# Reading an antibody interface on a bacterial RidA protein

Let's begin with the surface our binder covers. The target is a bacterial RidA family protein, and the patch spans helices and the loops beside them. It is rich in charged and polar side chains, with a few aromatic and small nonpolar ones among them. Facing it is an antibody Fv, made of a heavy and a light variable domain.

Here is the target: MSGGIEAQTKQVMENLSDVLREAKTDFDNVIFARVYLVNFQDFDKMNAVYEQYFAKGKLPARTCIGVTGLAVGASVEIDFIVAV

And here is the starting design: VH: EVQLLESGGGLVQPGGSLRLSCAASGFTFSTAYMSWVRQAPGKGLEWVSSIFEDSSNTYYADSVKGRFTISRDNSKNTLYLQMNSLRAEDTAVYYCARGMISFSNSPDSQSVWGQGTTVTVSS VL: QAVLTQPASLSASPGASASLTCTLRSGISVDFYEIYWYQQKPGSPPQYLLRYLSESWKQQGSGVPSRFSGSKDASANAGILLISGLQSEDEADYYCMIYQDGSDVFGGGTKLTVL

Folding the sequences together gives this model.
Amino acid sequence: MSGGIEAQTKQVMENLSDVLREAKTDFDNVIFARVYLVNFQDFDKMNAVYEQYFAKGKLPARTCIGVTGLAVGASVEIDFIVAV
Amino acid sequence: EVQLLESGGGLVQPGGSLRLSCAASGFTFSTAYMSWVRQAPGKGLEWVSSIFEDSSNTYYADSVKGRFTISRDNSKNTLYLQMNSLRAEDTAVYYCARGMISFSNSPDSQSVWGQGTTVTVSS
Amino acid sequence: QAVLTQPASLSASPGASASLTCTLRSGISVDFYEIYWYQQKPGSPPQYLLRYLSESWKQQGSGVPSRFSGSKDASANAGILLISGLQSEDEADYYCMIYQDGSDVFGGGTKLTVL
């Protein structure tokens, strides 16, 4: 994937935003998030971008772990569990 | 209709204390990100403090850390700012504000401000 | 160094457009922050206008005329509030804000005069 961790996080969050919009829901209905980082030193830069997409004070429960690698050479991957 | 009503301002000597209150109505207060923002006479907006819905996270501007304490009582729909060790530079109108909620089409998704309460710190 | 810098004043004619800038300091990229905009008329509290993160993630405040819009100029590291078709009622102070690390960080404000 191109760009540094901030650019990659932005792209991931924009992609998730599109998925949520198509499902006719939004980030407020996310109840759990999983964040996967190839380099855990990227956490602070990832988090600065990530938090822009949620209402302030309403971040979902989150697990963030370091991994040895991600598909297509990505530095970050994020998935959500959404309430219905 | 969403309303925020501040009270508790007044004239106080340096070193004194005041407690500001903000009564909220017209929305679900218990889930709201709430802030205090102040504006000195003739000056711009300065964020003072914020509090998350369950009071687990509180944040303060460096200029007020250790002197001001934000709190909330969700059963009374009320936000508080305890201001201790007041200084002349704390003189301002203090606004209560509901922070941004998630992106949506609803009018409830936007920032709302009270009319403010005036604090004057003068000997 | 201030986190957000706004010009202190700006003048424009009725019917023209005004482009209000909100420049982030070096080391903080506008590309990654949602920019919030507020209007304040004399004697009144600030009022929310709009927020802009990207074309896919933006919001116009309720009742805010469509002639107000947000954008970003990445080369200037700035958020932009564009007001087209200026009216005398648009004369006000305008503040930008970003959310960073638990804080609501405001710019110094721009006084817009409509002459």

The structures and the changes in binding are all computed predictions, with nothing measured at the bench. Residues are numbered sequentially along each chain, without an antibody numbering scheme. Each variant is built on the best design so far, the incumbent, and compared with it.

## Light F32N

Light F32, in CDR-L1, rests against target E6, A7, K10 and V49. We replace it with asparagine.

This is predicted to weaken binding greatly, so the starting design stays. The variant has no reliable pose from which to read contacts. Probably a small polar amide is a poor partner for the nonpolar surface that alanine, valine and the stems of the charged residues offer.

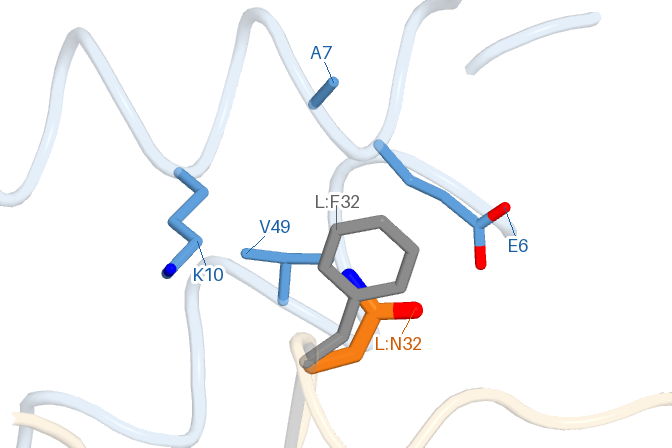
Light F32N, laid onto the earlier pose, with the old side chain in gray, the new one in orange and target E6, A7, K10 and V49 in blue. The close-ups each come from a single predicted structure, whose polar contacts are dashed; the text counts only contacts that most of the models share.

## Light Y99L

In CDR-L3, light Y99 lies against target E51 and K56, while its backbone hydrogen-bonds to target Q52. Here it becomes leucine.

The variant is predicted to bind far more weakly, and we drop it. Its placement on the target is uncertain, but we can infer that a branched aliphatic group cannot stand in for tyrosine's broad, polar-tipped ring beside those long charged side chains.

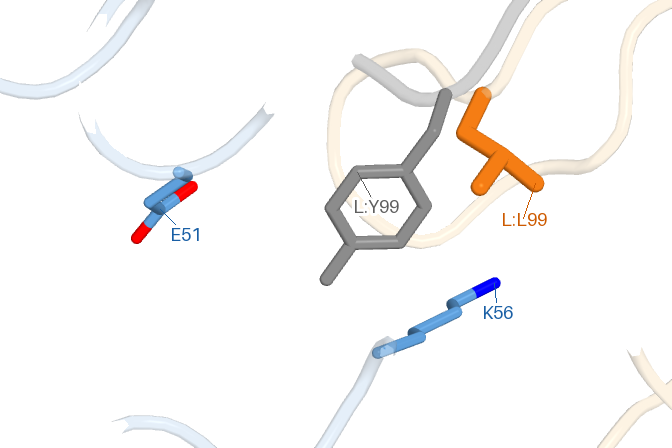
Light Y99L with target E51 and K56.

## Light L53D

Now we put aspartate in place of light L53, a CDR-L2 residue that leans on target Y53.

Predicted binding weakens sharply, and the incumbent stands. No dependable pose emerges. The likely cost is losing leucine's fit against the aromatic ring, and a charge there may add a penalty for shedding water.

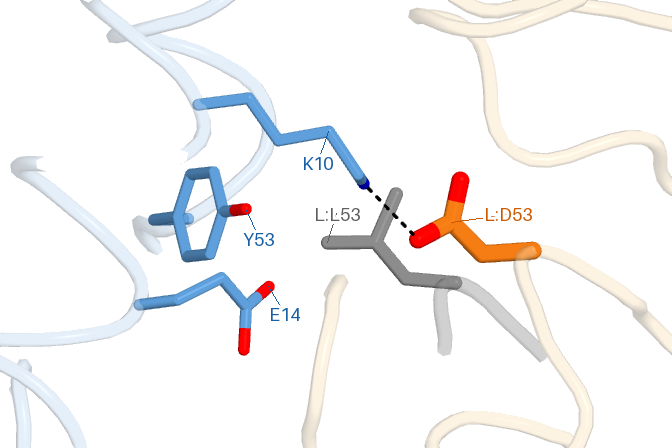
Light L53D with target K10, E14 and Y53.

## Light L53V

Take the same light L53, against target Y53, and make it valine.

This mutation is also predicted to weaken binding greatly, so leucine stays. Again the complex cannot be modelled with confidence. Valine is nonpolar but shorter, and it branches closer to the backbone, which suggests that this position needs reach and shape as well as greasiness.

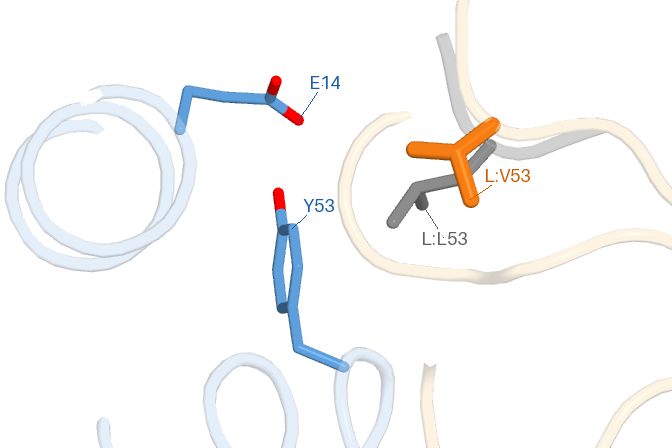
Light L53V, laid onto the earlier pose, with target E14 and Y53.

## Heavy M100W

Over in CDR-H3, heavy M100 only grazes target K56. We exchange it for tryptophan.

The variant is predicted to bind more tightly and becomes the incumbent. The tryptophan merely brushes target A55, so its own contacts don't explain the gain. Elsewhere, the backbone of heavy F103 gains a hydrogen bond to target D28, and light D104 forms a salt bridge with target K56, while light Y33 loses its contact with target Q52. Perhaps the larger ring works indirectly, by settling the neighbouring loops.

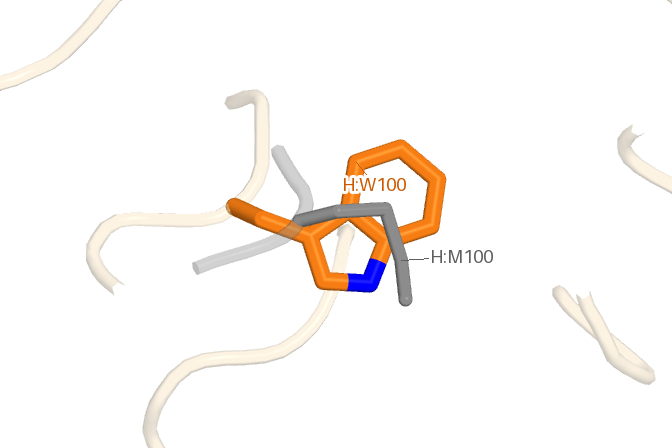
Heavy M100W, with no target residue near enough to be drawn.

## Light Y99F

We return to light Y99, with its ring against target E51 and K56 and its backbone bonded to target Q52. Changing it to phenylalanine removes the hydroxyl.

That is predicted to weaken binding, and we keep tyrosine. Phenylalanine makes the same direct contacts, but the salt bridge between light D104 and target K56 disappears. The hydroxyl may help organize this charged corner of the interface.

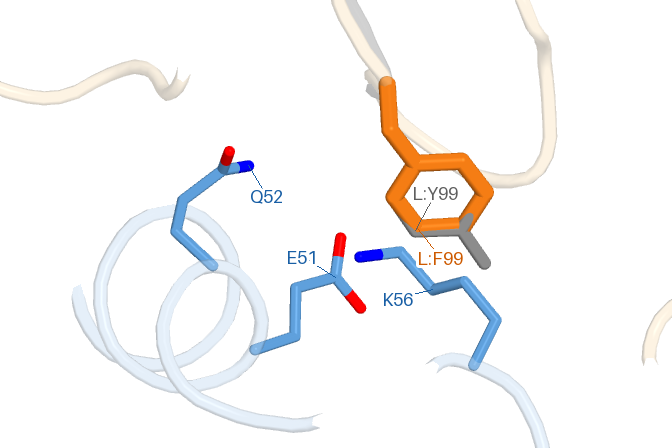
Light Y99F with target E51, Q52 and K56.

## Heavy I101F

Heavy I101, in CDR-H3, makes glancing contact with target A55 and K58. This variant carries phenylalanine there.

Predicted binding is about the same, so the incumbent remains. The new ring just skims target A55. Among the binder's backbone hydrogen bonds, light D101 gains a link to target E51, while heavy F103 lets go of target D28 and light S56 of target R21. The added bulk seems to find little to hold.

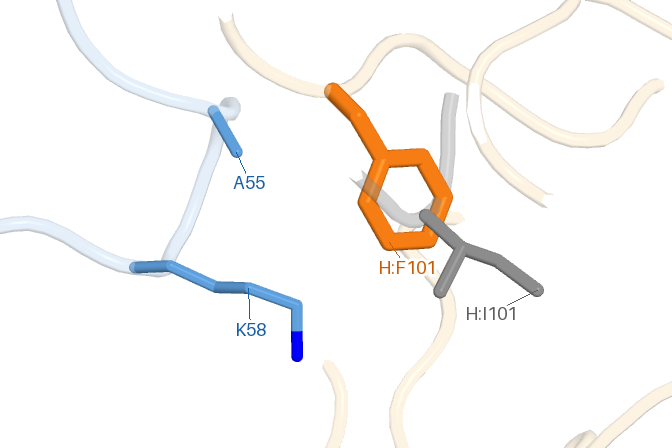
Heavy I101F, with the old binder laid onto the new pose, beside target A55 and K58.

## Light Y99H

Next, histidine replaces light Y99, the residue that contacts target E51, Q52 and K56.

This variant is predicted to bind much more weakly and is set aside, with no trustworthy pose to inspect. Histidine is aromatic and polar, but smaller. Taken with leucine and phenylalanine, it suggests that the six-membered ring matters most and that the hydroxyl adds something further.

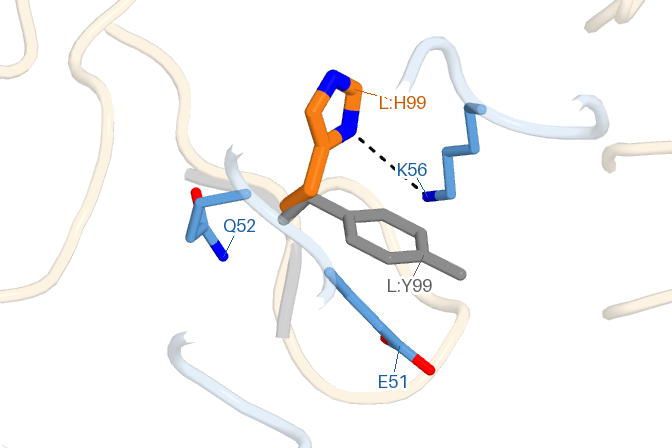
Light Y99H with target E51, Q52 and K56.

## Light F32V

Light F32 covers target E6, A7, K10 and V49. This time it becomes valine.

There is essentially no change in predicted binding, and the incumbent keeps phenylalanine. Valine settles against target E6, A48 and V49. The backbone of light D101 gains a hydrogen bond to target E51, and that of light S56 loses its bond to target R21. Set beside asparagine, this implies that nonpolar character counts for more here than an aromatic ring.

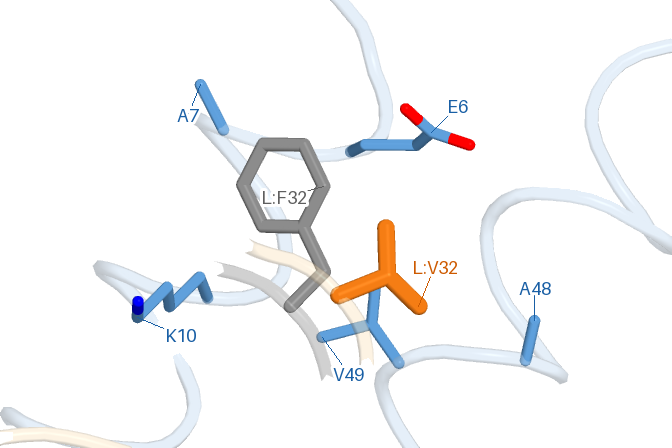
Light F32V with target E6, A7, K10, A48 and V49.

## Light S54R

In CDR-L2, light S54 hydrogen-bonds to target E14. What happens with arginine in its place?

The mutation is predicted to weaken binding, so serine stays. Arginine does lie against target E14 and form a salt bridge with it, but it also brings positive charge close to target R21. Light S56 loses its backbone bond to that R21, and light W57 comes off target S17, although light Y33 and D101 pick up contacts with target Q52 and E51, respectively. Repulsion and local crowding plausibly outweigh the new ion pair.

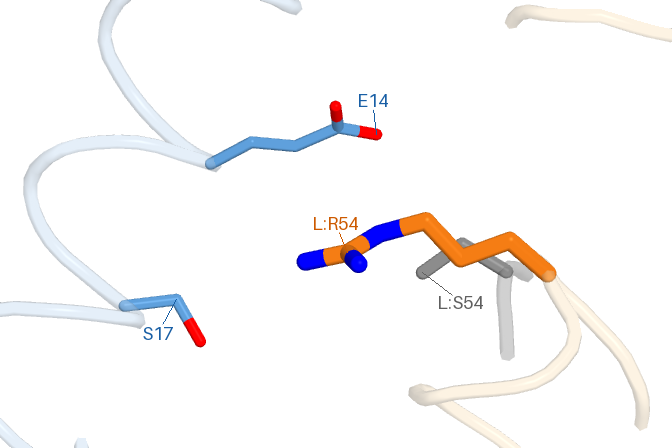
Light S54R with target E14 and S17.

## Light W57R

Further along CDR-L2, light W57 hydrogen-bonds to target S17 and rests against target S17, F27 and Y53. We change it to arginine.

Binding is predicted to strengthen, and this variant takes over as the incumbent. Arginine stays against target Y53 and hydrogen-bonds to its backbone. A reasonable reading is that the flexible stem preserves some packing while the charged tip suits the polar surroundings better than an indole does.

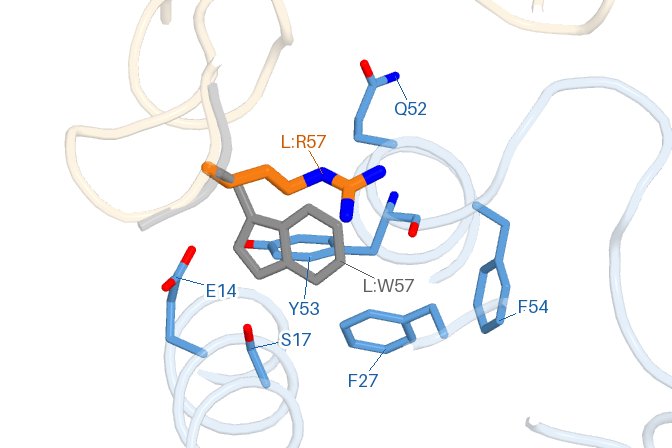
Light W57R with target E14, S17, F27, Q52, Y53 and F54.

## Heavy S102N

In the incumbent, heavy S102 of CDR-H3 has only faint contact with target D28 and A55. Here it becomes asparagine.

The variant is predicted to bind about as tightly as before, and we don't carry it forward. Asparagine sits against target D28 and hydrogen-bonds to it, but the backbone of heavy F103 loses its bond to that same residue. It looks like an even trade.

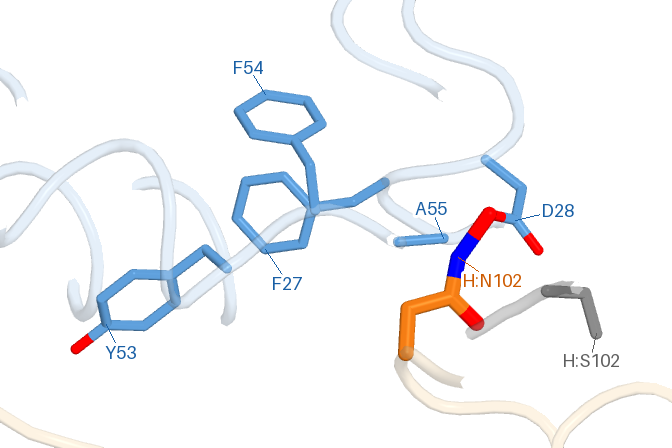
Heavy S102N, with the old binder laid onto the new pose, beside target F27, D28, Y53, F54 and A55.

## Light E34N

Light E34, in CDR-L1, hydrogen-bonds through its backbone to target Q52. We substitute asparagine.

This variant is predicted to bind far more tightly, making it the new incumbent. The backbone bond survives, and asparagine adds hydrogen bonds to both the backbone and the side chain of target Q52. Heavy F103 now lies against target Y53, F54 and A55, giving up its backbone bond to target D28, and light R57 loses its bond to the backbone of target Y53.

Why might this help? An amide can both donate and accept hydrogen bonds, whereas a carboxylate only accepts. The shorter, neutral side chain probably matches target Q52 better and may let CDR-H3 draw closer.

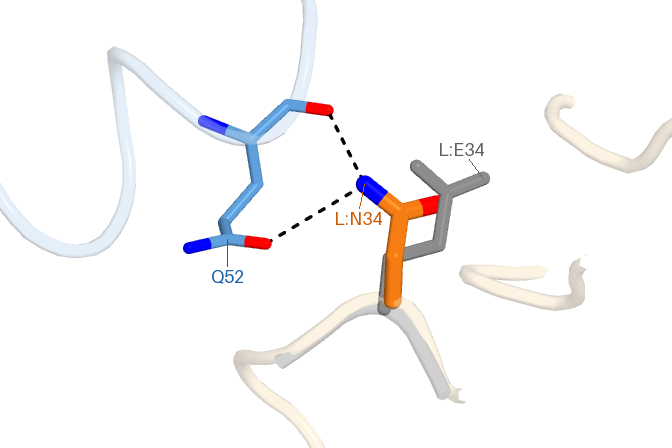
Light E34N with target Q52.

## Heavy S104K

Heavy S104, in CDR-H3, is just within reach of target D28. This mutation makes it lysine.

Predicted binding hardly moves, and the incumbent is unchanged. Lysine only brushes target D26 and D28, without forming a salt bridge. Its flexible tip presumably stays in water, gaining little from the nearby acids.

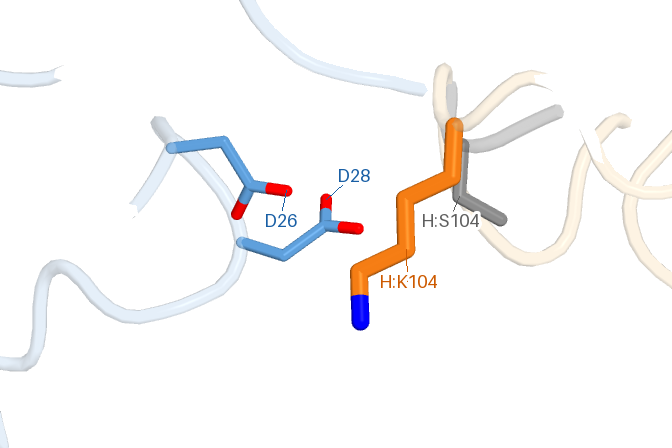
Heavy S104K with target D26 and D28.

## Light D31Q

Back in CDR-L1, the backbone of light D31 hydrogen-bonds to target K10. We swap the aspartate for glutamine.

The variant is predicted to bind more weakly, so we keep aspartate. Glutamine scarcely meets target K10, the hydrogen bond is gone, and heavy F103 loses contact with target F54 and A55. The negative charge may help hold the lysine near the loop, though that doesn't readily explain the shift in the heavy chain.

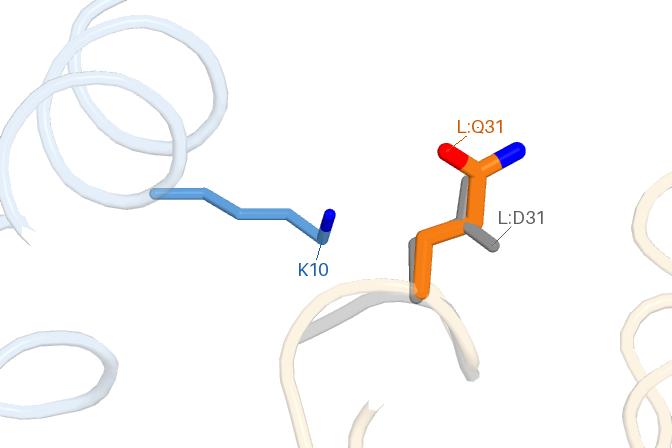
Light D31Q with target K10.

## Heavy M100W + light E34N + light W57R

The best design overall carries heavy M100W + light E34N + light W57R. It is predicted to bind far more tightly than the start, and its interface is modelled with confidence.

Here is its sequence: VH: EVQLLESGGGLVQPGGSLRLSCAASGFTFSTAYMSWVRQAPGKGLEWVSSIFEDSSNTYYADSVKGRFTISRDNSKNTLYLQMNSLRAEDTAVYYCARGWISFSNSPDSQSVWGQGTTVTVSS VL: QAVLTQPASLSASPGASASLTCTLRSGISVDFYNIYWYQQKPGSPPQYLLRYLSESRKQQGSGVPSRFSGSKDASANAGILLISGLQSEDEADYYCMIYQDGSDVFGGGTKLTVL

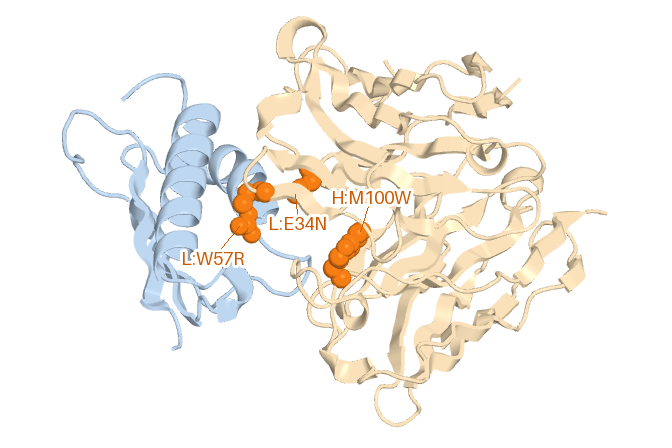
The whole final complex, with the target in pale blue, the binder in pale orange and the side chains of heavy M100W + light E34N + light W57R as orange spheres.

## What this target wants from a binder

The predictions favor a binder centred on the target stretch from E51 to K56, held largely by the light chain. Target Q52 is best served by a short, neutral amide at light 34. Target Y53 calls for leucine at light 53, and target E51 and K56 for tyrosine at light 99, with light D104 supplying a salt bridge to K56. From the heavy chain, F103 covers target Y53, F54 and A55, and tryptophan is preferred at heavy 100, probably for indirect reasons.

Around that centre, the predictions favor aspartate at light 31, a nonpolar side chain such as phenylalanine or valine at light 32, and a small serine at light 54 facing target E14. Arginine suits light 57: in the final model it hydrogen-bonds to target S17, pairs with target D26 and lies against target F27 and Y53.

They argue against a small polar residue at light 32, a shorter side chain at light 53, trimming or replacing the tyrosine ring at light 99, and a long positive side chain at light 54, close to target R21. The larger residues tried at heavy 101, 102 and 104 bring no predicted gain. So on this surface, judge each new hydrogen bond or charge pair together with what its neighbours give up.